Interviewer: What chemical problem does this site on the antirestriction protein ArdA, from Gammaproteobacteria, pose for a nanobody?

Designer: The surface is rich in acidic side chains, with aromatic rings and arginines set among them. A binder has to cover the rings without burying charges that lack a partner. Whatever I say about structures or binding comes from computed predictions, and none of it has been measured.

Interviewer: Here are the sequences, each numbered sequentially rather than by an antibody scheme.

Target: MPNHDRFECQTAIDSDAILHYEGFPGNMASECHINWAWVEGFRRARDEGFRRARDEGCEEAYRLWVDDTGETDFDTFRDAWWGEADSEEAFAVEFVSDTGLLADVPETVALYFDYEAYARDLFLDSFTFIDGHVFRR

Starting nanobody: EVQLVESGGGVVQPGRSLRLSCAASGFTLSRRRMSWVRQAPGKGLEWIGDILSGSSPSYNPSLKSLVTISRDDSTNTLYLQMNSLRAEDTAIYYCAKGVLRDLDYGGLWGKGTLVTVSS

In silico complex, binder last:
């Protein structure tokens, strides 16, 4: 899309009419104006993050993470990125094994563990799965 | 079964170098965050650094000049190179899967390998 920096927001600071955006966090949308300093800071941080991601060979994961979260800090991305998995359930099986969730459960009971349900809960609460990549929330 | 086995520990003189190995089985270590963590006698856990996929290793700033993390994908083995060892580097060194620098998640840990730096 066109360079955002070339399109000045035409909305002036005028009336105190406040637009409420359900499900949209932050003061940026409720004030009907664009904070250009914030936009430039975001763009610069994103460009630096992509530079590091290209240099380190993880550009696709970083792009997915930025698109999902709206965050840009590469070190934050790196802390959030848990790697790749074939599916949410495959990750959950590995996660259960790694954390020892069922270590003290008799085998005859553990055979009935509902990995699909557990994966659903994990990816509702703790992780995001995007195009084969797992990110910590 | 997923396992991590550290090796290469032992007694070394101050000023020497040592390379620790972590052989991984049951998963492809290059697809996961792999960390080195140590625990000195009577102290808490200290994160040394980690490596994830193709990204460059990240290090504890206080140890960055002394350590290098690498891996060999063909042997599924993680390495920790330590240089200019000091008595304060005496610790049990652990290889860990899925462990972040804040140590929030339990992850999978090896048994550890003891490094003693003694004159």
């Amino acid at each position: 899309m066109p360079n955002h920096d070339r399109f000045e927001c035409q909305t002036a600071i005028d009336s105190d009419a406040i637009l409420h955006y359900e499900g949209f966090p932050g003061n940026m949308a409720s004030e009907c104006h664009i904070n250009w300093a914030w936009v430039e800071g975001f763009r610069r941080a994103r460009d630096e993050g992509f530079r590091r991601a290209r240099d380190e060979g993880c550009e696709e994961a970083y792009r997915l993470w930025v698109d999902d979260t709206g965050e840009t800090d590469f070190d934050t991305f790196r802390d959030a990125w848990w790697g790749e998995a074939d599916s949410e359930e495959a990750f959950a099986v590995e996660f259960v094994s790694d954390t020892g969730l069922l270590a003290d459960v008799p085998e005859t009971v553990a055979l009935y563990f509902d990995y699909e349900a557990y994966a659903r809960d994990l990816f509702l609460d703790s992780f995001t799965f995007i195009d084969g990549h797992v990110f910590r929330r | 079964e997923v396992q991590l086995v550290e090796s290469g520990g032992g007694v070394v003189q101050p000023g020497r170098s040592l390379r620790l190995s972590c052989a991984a089985s049951g998963f492809t270590l290059s697809r996961r965050r792999m960390s080195w963590v140590r625990q000195a006698p009577g102290k808490g856990l200290e994160w040394i650094g980690d490596i994830l996929s193709g990204s460059s290793p990240s290090y504890n700033p206080s140890l960055k000049s002394l350590v290098t993390i690498s891996r060999d994908d063909s042997t599924n083995t993680l390495y920790l190179q330590m240089n200019s060892l000091r008595a304060e580097d005496t610790a049990i060194y652990y290889c860990a899967k899925g462990v972040l620098r804040d140590l929030d998640y339990g992850g999978l840990w090896g048994k550890g390998t003891l490094v003693t730096v003694s004159s």

With that nanobody as the baseline, what does L52G in CDR2 do?

Designer: It is predicted to weaken binding. The binder's Leu52 rests against the target's Trp81, and with glycine there the complex has no reliable arrangement. Removing the side chain probably leaves that ring uncovered.

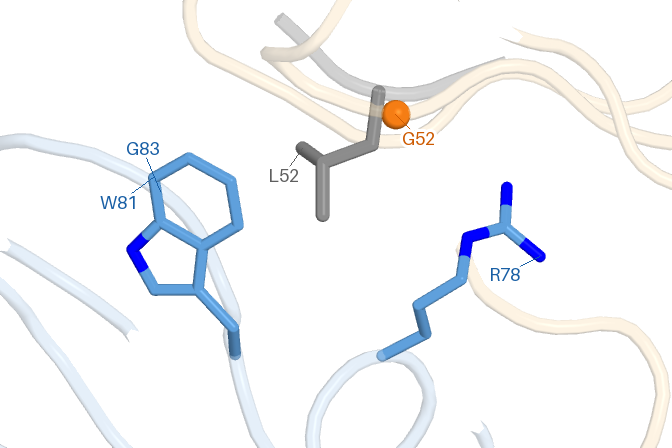
L52G near target Arg78, Trp81 and Gly83, with the old side chain gray, the new residue orange and target residues blue. Here and below, any dashes link polar atoms that lie close in one sampled model; the text follows the consensus of the predictions, so the two can differ.

Interviewer: And L52T?

Designer: That swap is computed to be unfavorable too, and its contacts are uncertain. Threonine is shorter and more polar than leucine, so both results suggest that the target's Trp81 prefers a sizeable hydrocarbon neighbor.

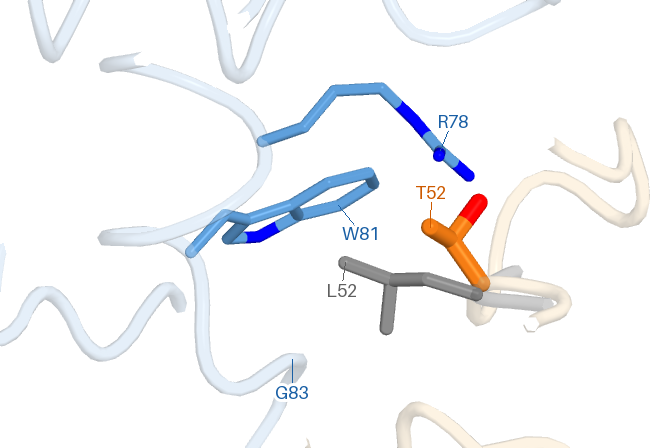
L52T beside target Arg78, Trp81 and Gly83.

Interviewer: What about K97Q with D104Q, in CDR3?

Designer: Together they are predicted to weaken binding greatly. The binder's Lys97 forms salt bridges with target Glu94 and Asp98, while its Asp104 only grazes target Arg136. The variant cannot be placed with confidence. I suspect the lost positive charge, though the swaps are not separated.

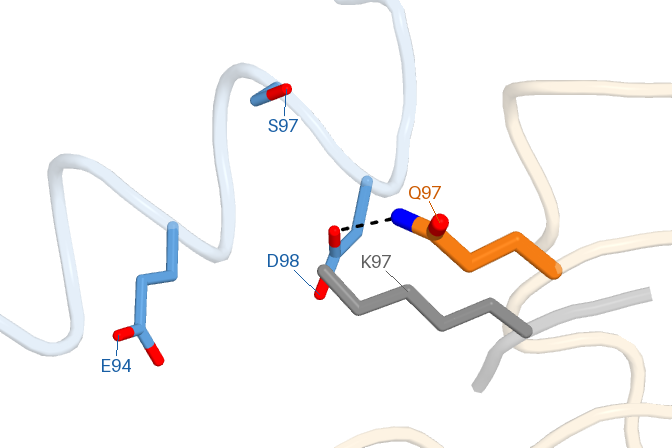
K97Q with target Glu94, Ser97 and Asp98.

Interviewer: How does R33F, in CDR1, fare?

Designer: It is computed to be unfavorable. The binder's Arg33 donates hydrogen bonds to the target backbone at Arg78 and Trp81, despite lying near Arg78's positive charge. A phenyl ring would remove that repulsion but cannot make those bonds, and no dependable binding mode emerges.

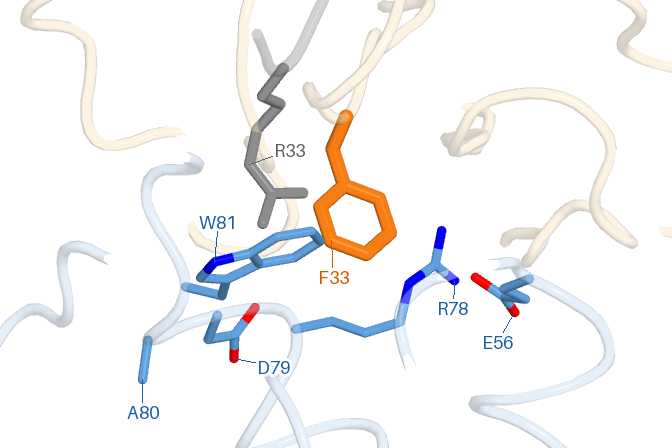
R33F near target Glu56, Arg78 and Trp81.

Interviewer: And a small polar residue there, R33S?

Designer: Binding is predicted to weaken sharply, with no settled geometry. Serine can form hydrogen bonds, but it is probably too short to reach the target backbone as arginine does.

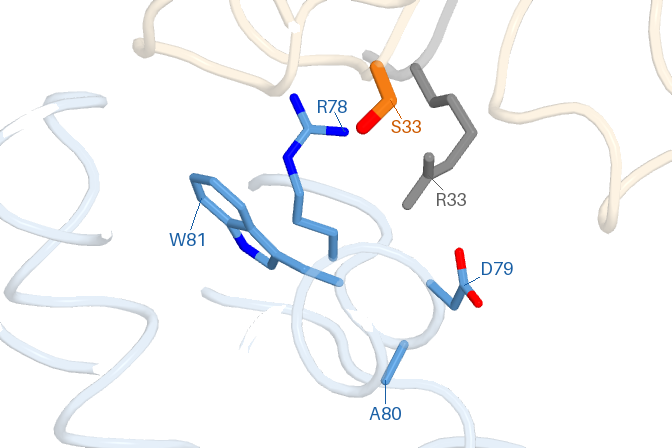
R33S beside the target stretch from Arg78 to Trp81.

Interviewer: What happens with R32T in CDR1 plus G98V in CDR3?

Designer: The pair is computed to be unfavorable. In the baseline, binder Arg32 hydrogen-bonds to the backbone of target Glu84 and forms a salt bridge with Glu94, while binder Gly98 brushes target Trp82. The variant's contacts are unresolved, and either swap could be responsible.

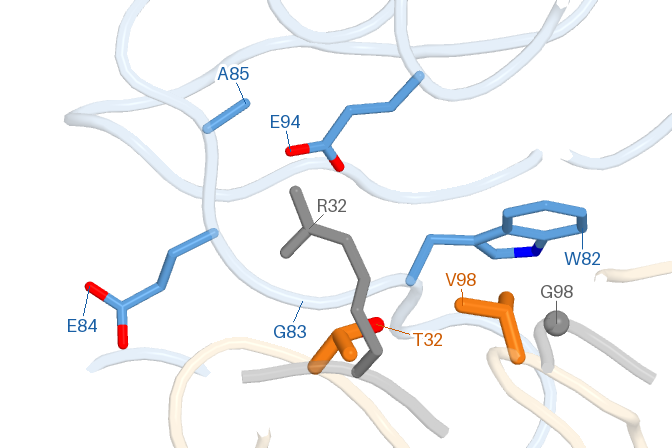
R32T and G98V with target Trp82, Glu84 and Glu94.

Interviewer: How about K97H with D104Y?

Designer: That variant is predicted to weaken binding severely and finds no convincing fit. Histidine is shorter than lysine and mostly neutral, so it would be a poor partner for the target's Glu94 and Asp98. The bulky tyrosine, replacing an aspartate near target Arg136, may also contribute.

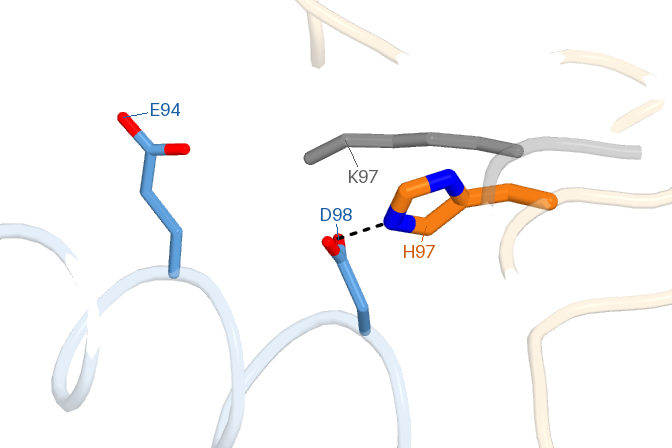
K97H with target Glu94 and Asp98.

Interviewer: What does G98I do alone?

Designer: It is computed to be unfavorable. The binder's Gly98 lies just within reach of target Trp82, and where isoleucine would sit is unclear. A branched side chain may crowd that spot or restrict the loop's backbone, which could also apply to the earlier valine.

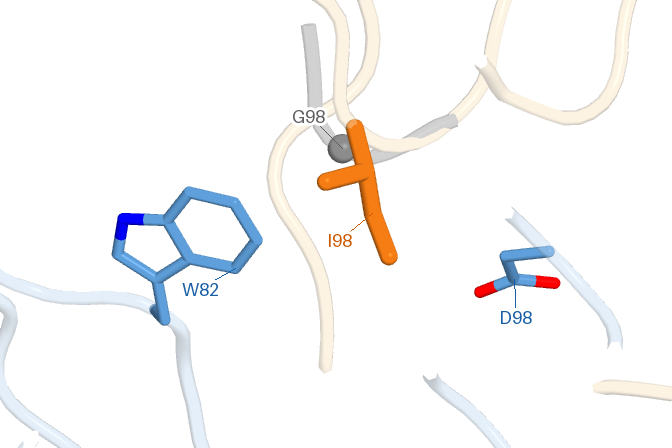
G98I near target Trp82 and Asp98.

Interviewer: And R33W combined with S56D in CDR2?

Designer: This combination is computed to be strongly unfavorable, leaving no trustworthy arrangement. It removes the binder's Arg33, along with its bonds to the target backbone. It also replaces binder Ser56, which lies against target Glu56 and bonds through its own backbone to target Arg78. An aspartate beside that glutamate could add repulsion, but I cannot divide the blame.

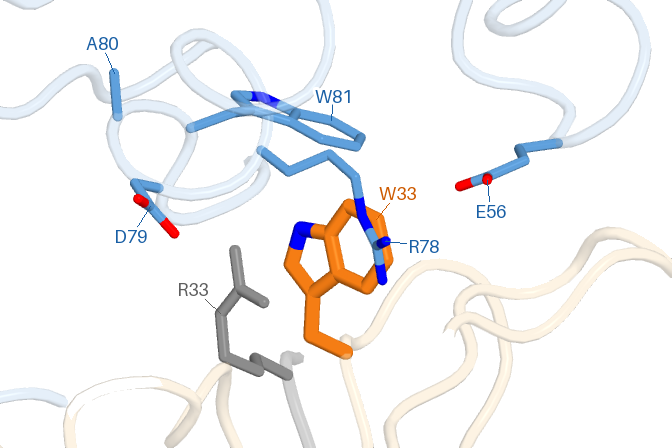
R33W near target Glu56, Arg78 and Trp81.

Interviewer: What comes of D104E?

Designer: Predicted binding is essentially unchanged, so the baseline keeps its aspartate. That residue's marginal contact with target Arg136 gives way to no consistent contact at all. The charge is preserved, and the extra length seems to matter little.

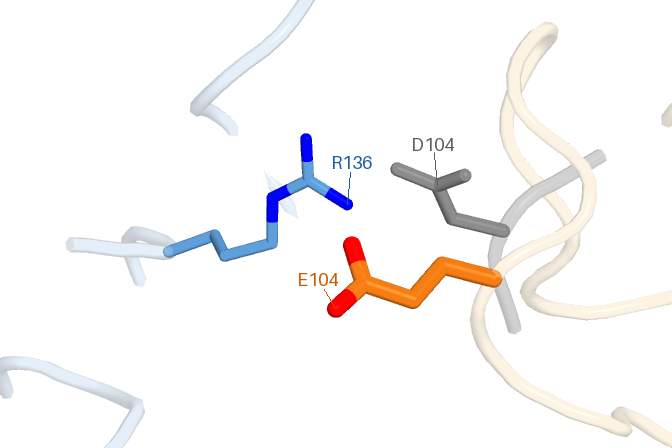
D104E with target Arg136.

Interviewer: And its CDR3 neighbor, Y105M?

Designer: It is computed to be neutral and is not kept. The binder's Tyr105 lies against target Trp82 and Phe95, whereas methionine retains only Trp82. A flexible hydrophobic chain apparently covers enough of this aromatic patch to stand in for a ring.

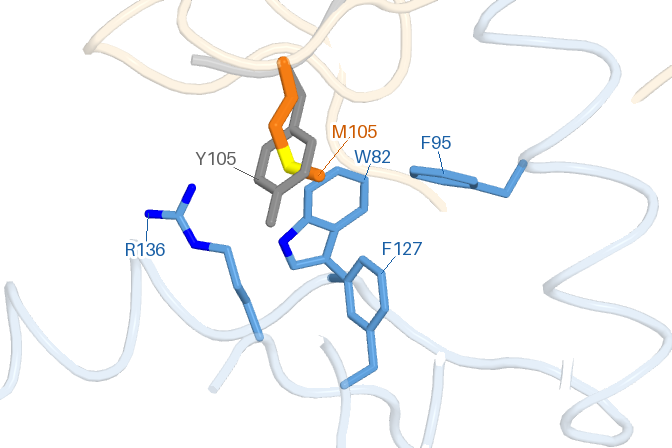
Y105M with target Trp82, Phe95, Phe127 and Arg136.

Interviewer: What about reversing a charge with R33D?

Designer: It is predicted to weaken binding by a wide margin. An acid might seem a natural partner for the target's Arg78, yet no credible complex forms. Aspartate cannot donate arginine's hydrogen bonds to backbone oxygens, and it may be repelled by them and by target Asp79.

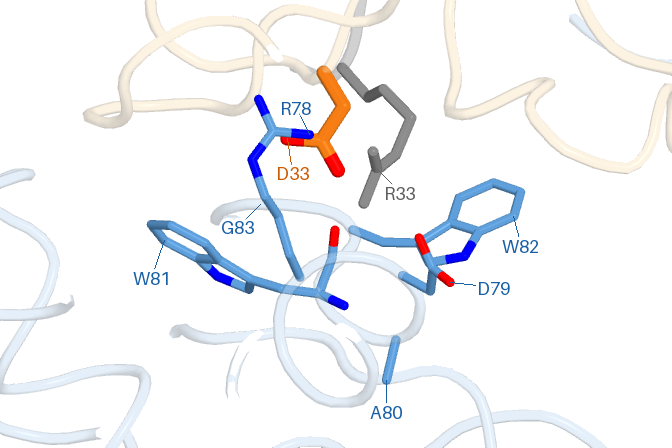
R33D laid onto the baseline's pose, with target residues Arg78 to Gly83.

Interviewer: How does R33N do alongside P57A in CDR2?

Designer: The variant is computed to be unfavorable, and its placement is uncertain. Asparagine can donate hydrogen bonds but lacks the reach and charge of the binder's Arg33. Binder Pro57 only skims target Arg78, although replacing it could alter the loop, so the cause is not isolated.

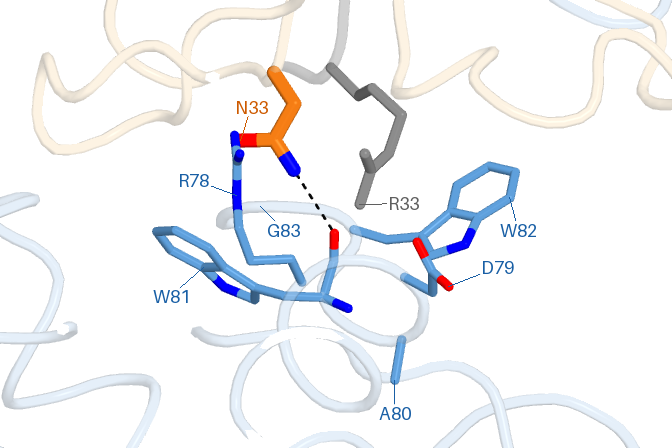
R33N with target residues Arg78 to Gly83.

Interviewer: And D50Q, also in CDR2?

Designer: This is predicted to weaken binding drastically. The binder's Asp50 holds target Arg78 through a salt bridge and a hydrogen bond from its own backbone. With neutral glutamine the nanobody has no well-defined position, which suggests that the charge pair is an anchor.

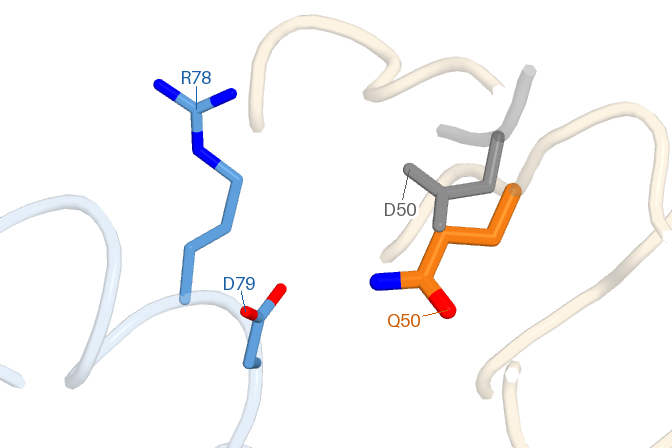
D50Q with target Arg78 and Asp79.

Interviewer: What about L52I with P57T?

Designer: They are predicted to strengthen binding, and this variant becomes the baseline. Binder Ile52 keeps leucine's contact with target Trp81 and also leans on Arg78. Binder Thr57 lightly meets target Glu56 as well as Arg78, and the adjacent binder Ser56 gains hydrogen bonds to both. Isoleucine's branching may fit better, or losing proline may let the loop settle; neither swap can claim the gain alone.

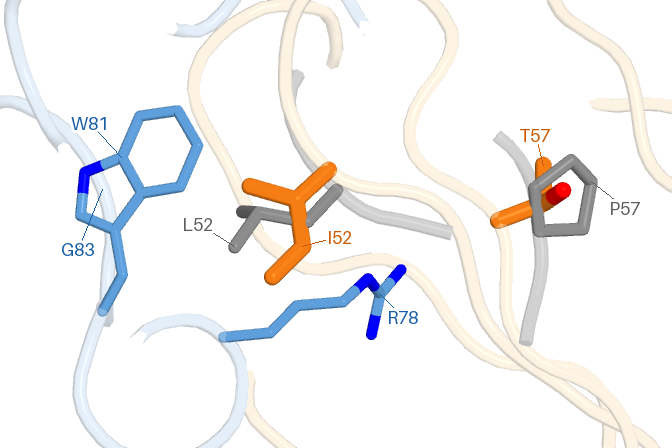
L52I and P57T with target Arg78, Trp81 and Gly83.

Interviewer: On that baseline, what does R32T do alone?

Designer: It is computed to be strongly favorable and is carried forward. The arginine's bonds to target Glu84 and Glu94 go, and threonine makes only glancing contact with target Trp81, Trp82, Gly83 and Glu94. However, binder Arg33 gains a backbone-to-backbone hydrogen bond with target Trp82, and binder Ile52 reaches target Phe77. The smaller residue plausibly lets the backbones draw closer. This also points to G98V as the liability in the earlier pair, though the baseline differs.

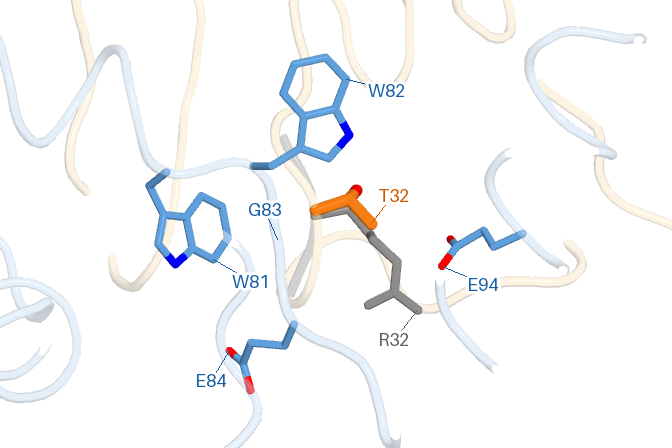
R32T with target Trp81, Trp82, Gly83, Glu84 and Glu94.

Interviewer: How about R31K in CDR1 with Y105F?

Designer: Computed binding stays about level, and neither swap is adopted. Binder Lys31 keeps arginine's backbone hydrogen bond and packing with target Glu84 but loses the salt bridge to Asp86. Binder Phe105 contacts target Trp82, Phe95 and Thr99, where this baseline's tyrosine engages only Trp82. A loss and a gain may cancel, or both may be minor.

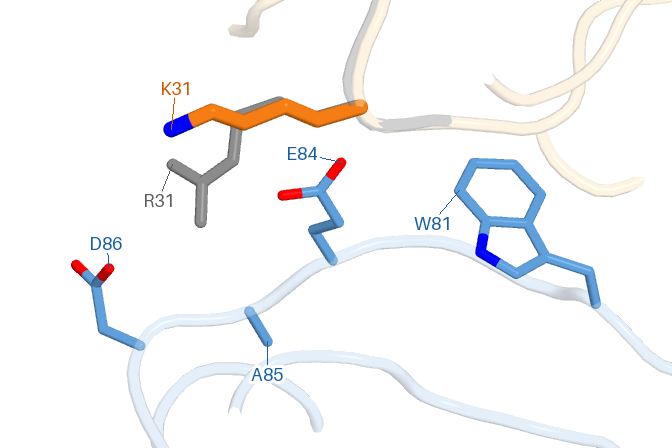
R31K with target Trp81, Glu84, Ala85 and Asp86.

Interviewer: And L100G, in CDR3?

Designer: That swap is predicted to strengthen binding, and it joins the baseline. The binder's Leu100 presses against target Trp82 and Arg136, while glycine scarcely reaches Trp82. In exchange, binder Arg33 now lies against target Trp82, and binder Tyr105 against target Phe127. Less bulk or a freer backbone may let those residues seat better.

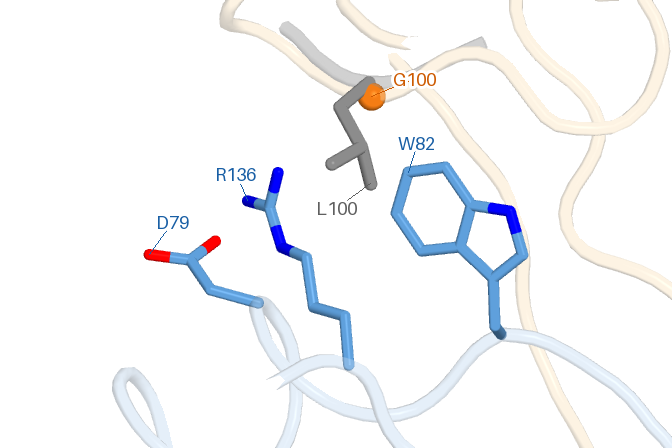
L100G with target Asp79, Trp82 and Arg136.

Interviewer: Which design comes out best overall?

Designer: The one carrying R32T, L52I, P57T and L100G. It is predicted to bind far more strongly than the start, with a confidently modelled interface.

Its sequence: EVQLVESGGGVVQPGRSLRLSCAASGFTLSRTRMSWVRQAPGKGLEWIGDIISGSSTSYNPSLKSLVTISRDDSTNTLYLQMNSLRAEDTAIYYCAKGVGRDLDYGGLWGKGTLVTVSS

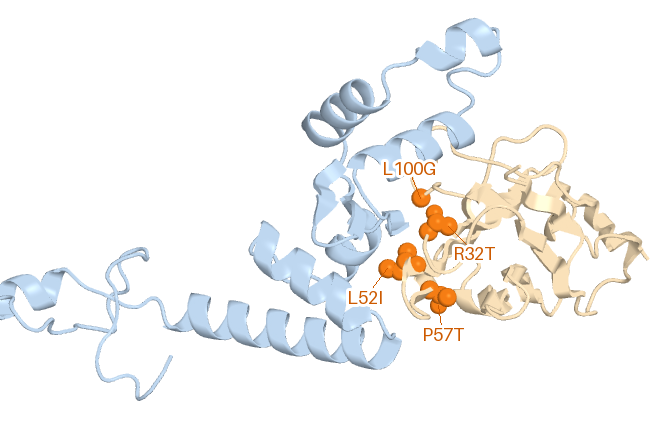
The whole final complex, with the target pale blue, the binder pale orange and the side chains that differ from the start as orange spheres.

Interviewer: So what does this target want from a binder?

Designer: The predictions favor precisely placed charges: an acid at binder position 50 for target Arg78, lysine at 97 for target Glu94 and Asp98, and arginine at 33 for the target backbone at Arg78 and Trp81. The case for the lysine rests on paired swaps. Around these, binder Arg31 pairs with target Glu84 and Asp86, binder Arg101 with target Asp79, and binder Asp102 and Asp104 with target Arg136, though these bridges are not shown to be essential.

They also favor hydrophobic cover for the tryptophans, with a residue such as isoleucine at binder position 52 for target Trp81, and a ring or methionine at 105 for target Trp82. Small residues are preferred nearby, namely threonine at binder position 32 and glycine at 98 and 100. The predictions argue against neutralizing the anchoring charges, shrinking position 52 or adding branched bulk at 98. Nor do they favor keeping a large side chain merely because it touches the target, since it may be holding its neighbors away from a better fit.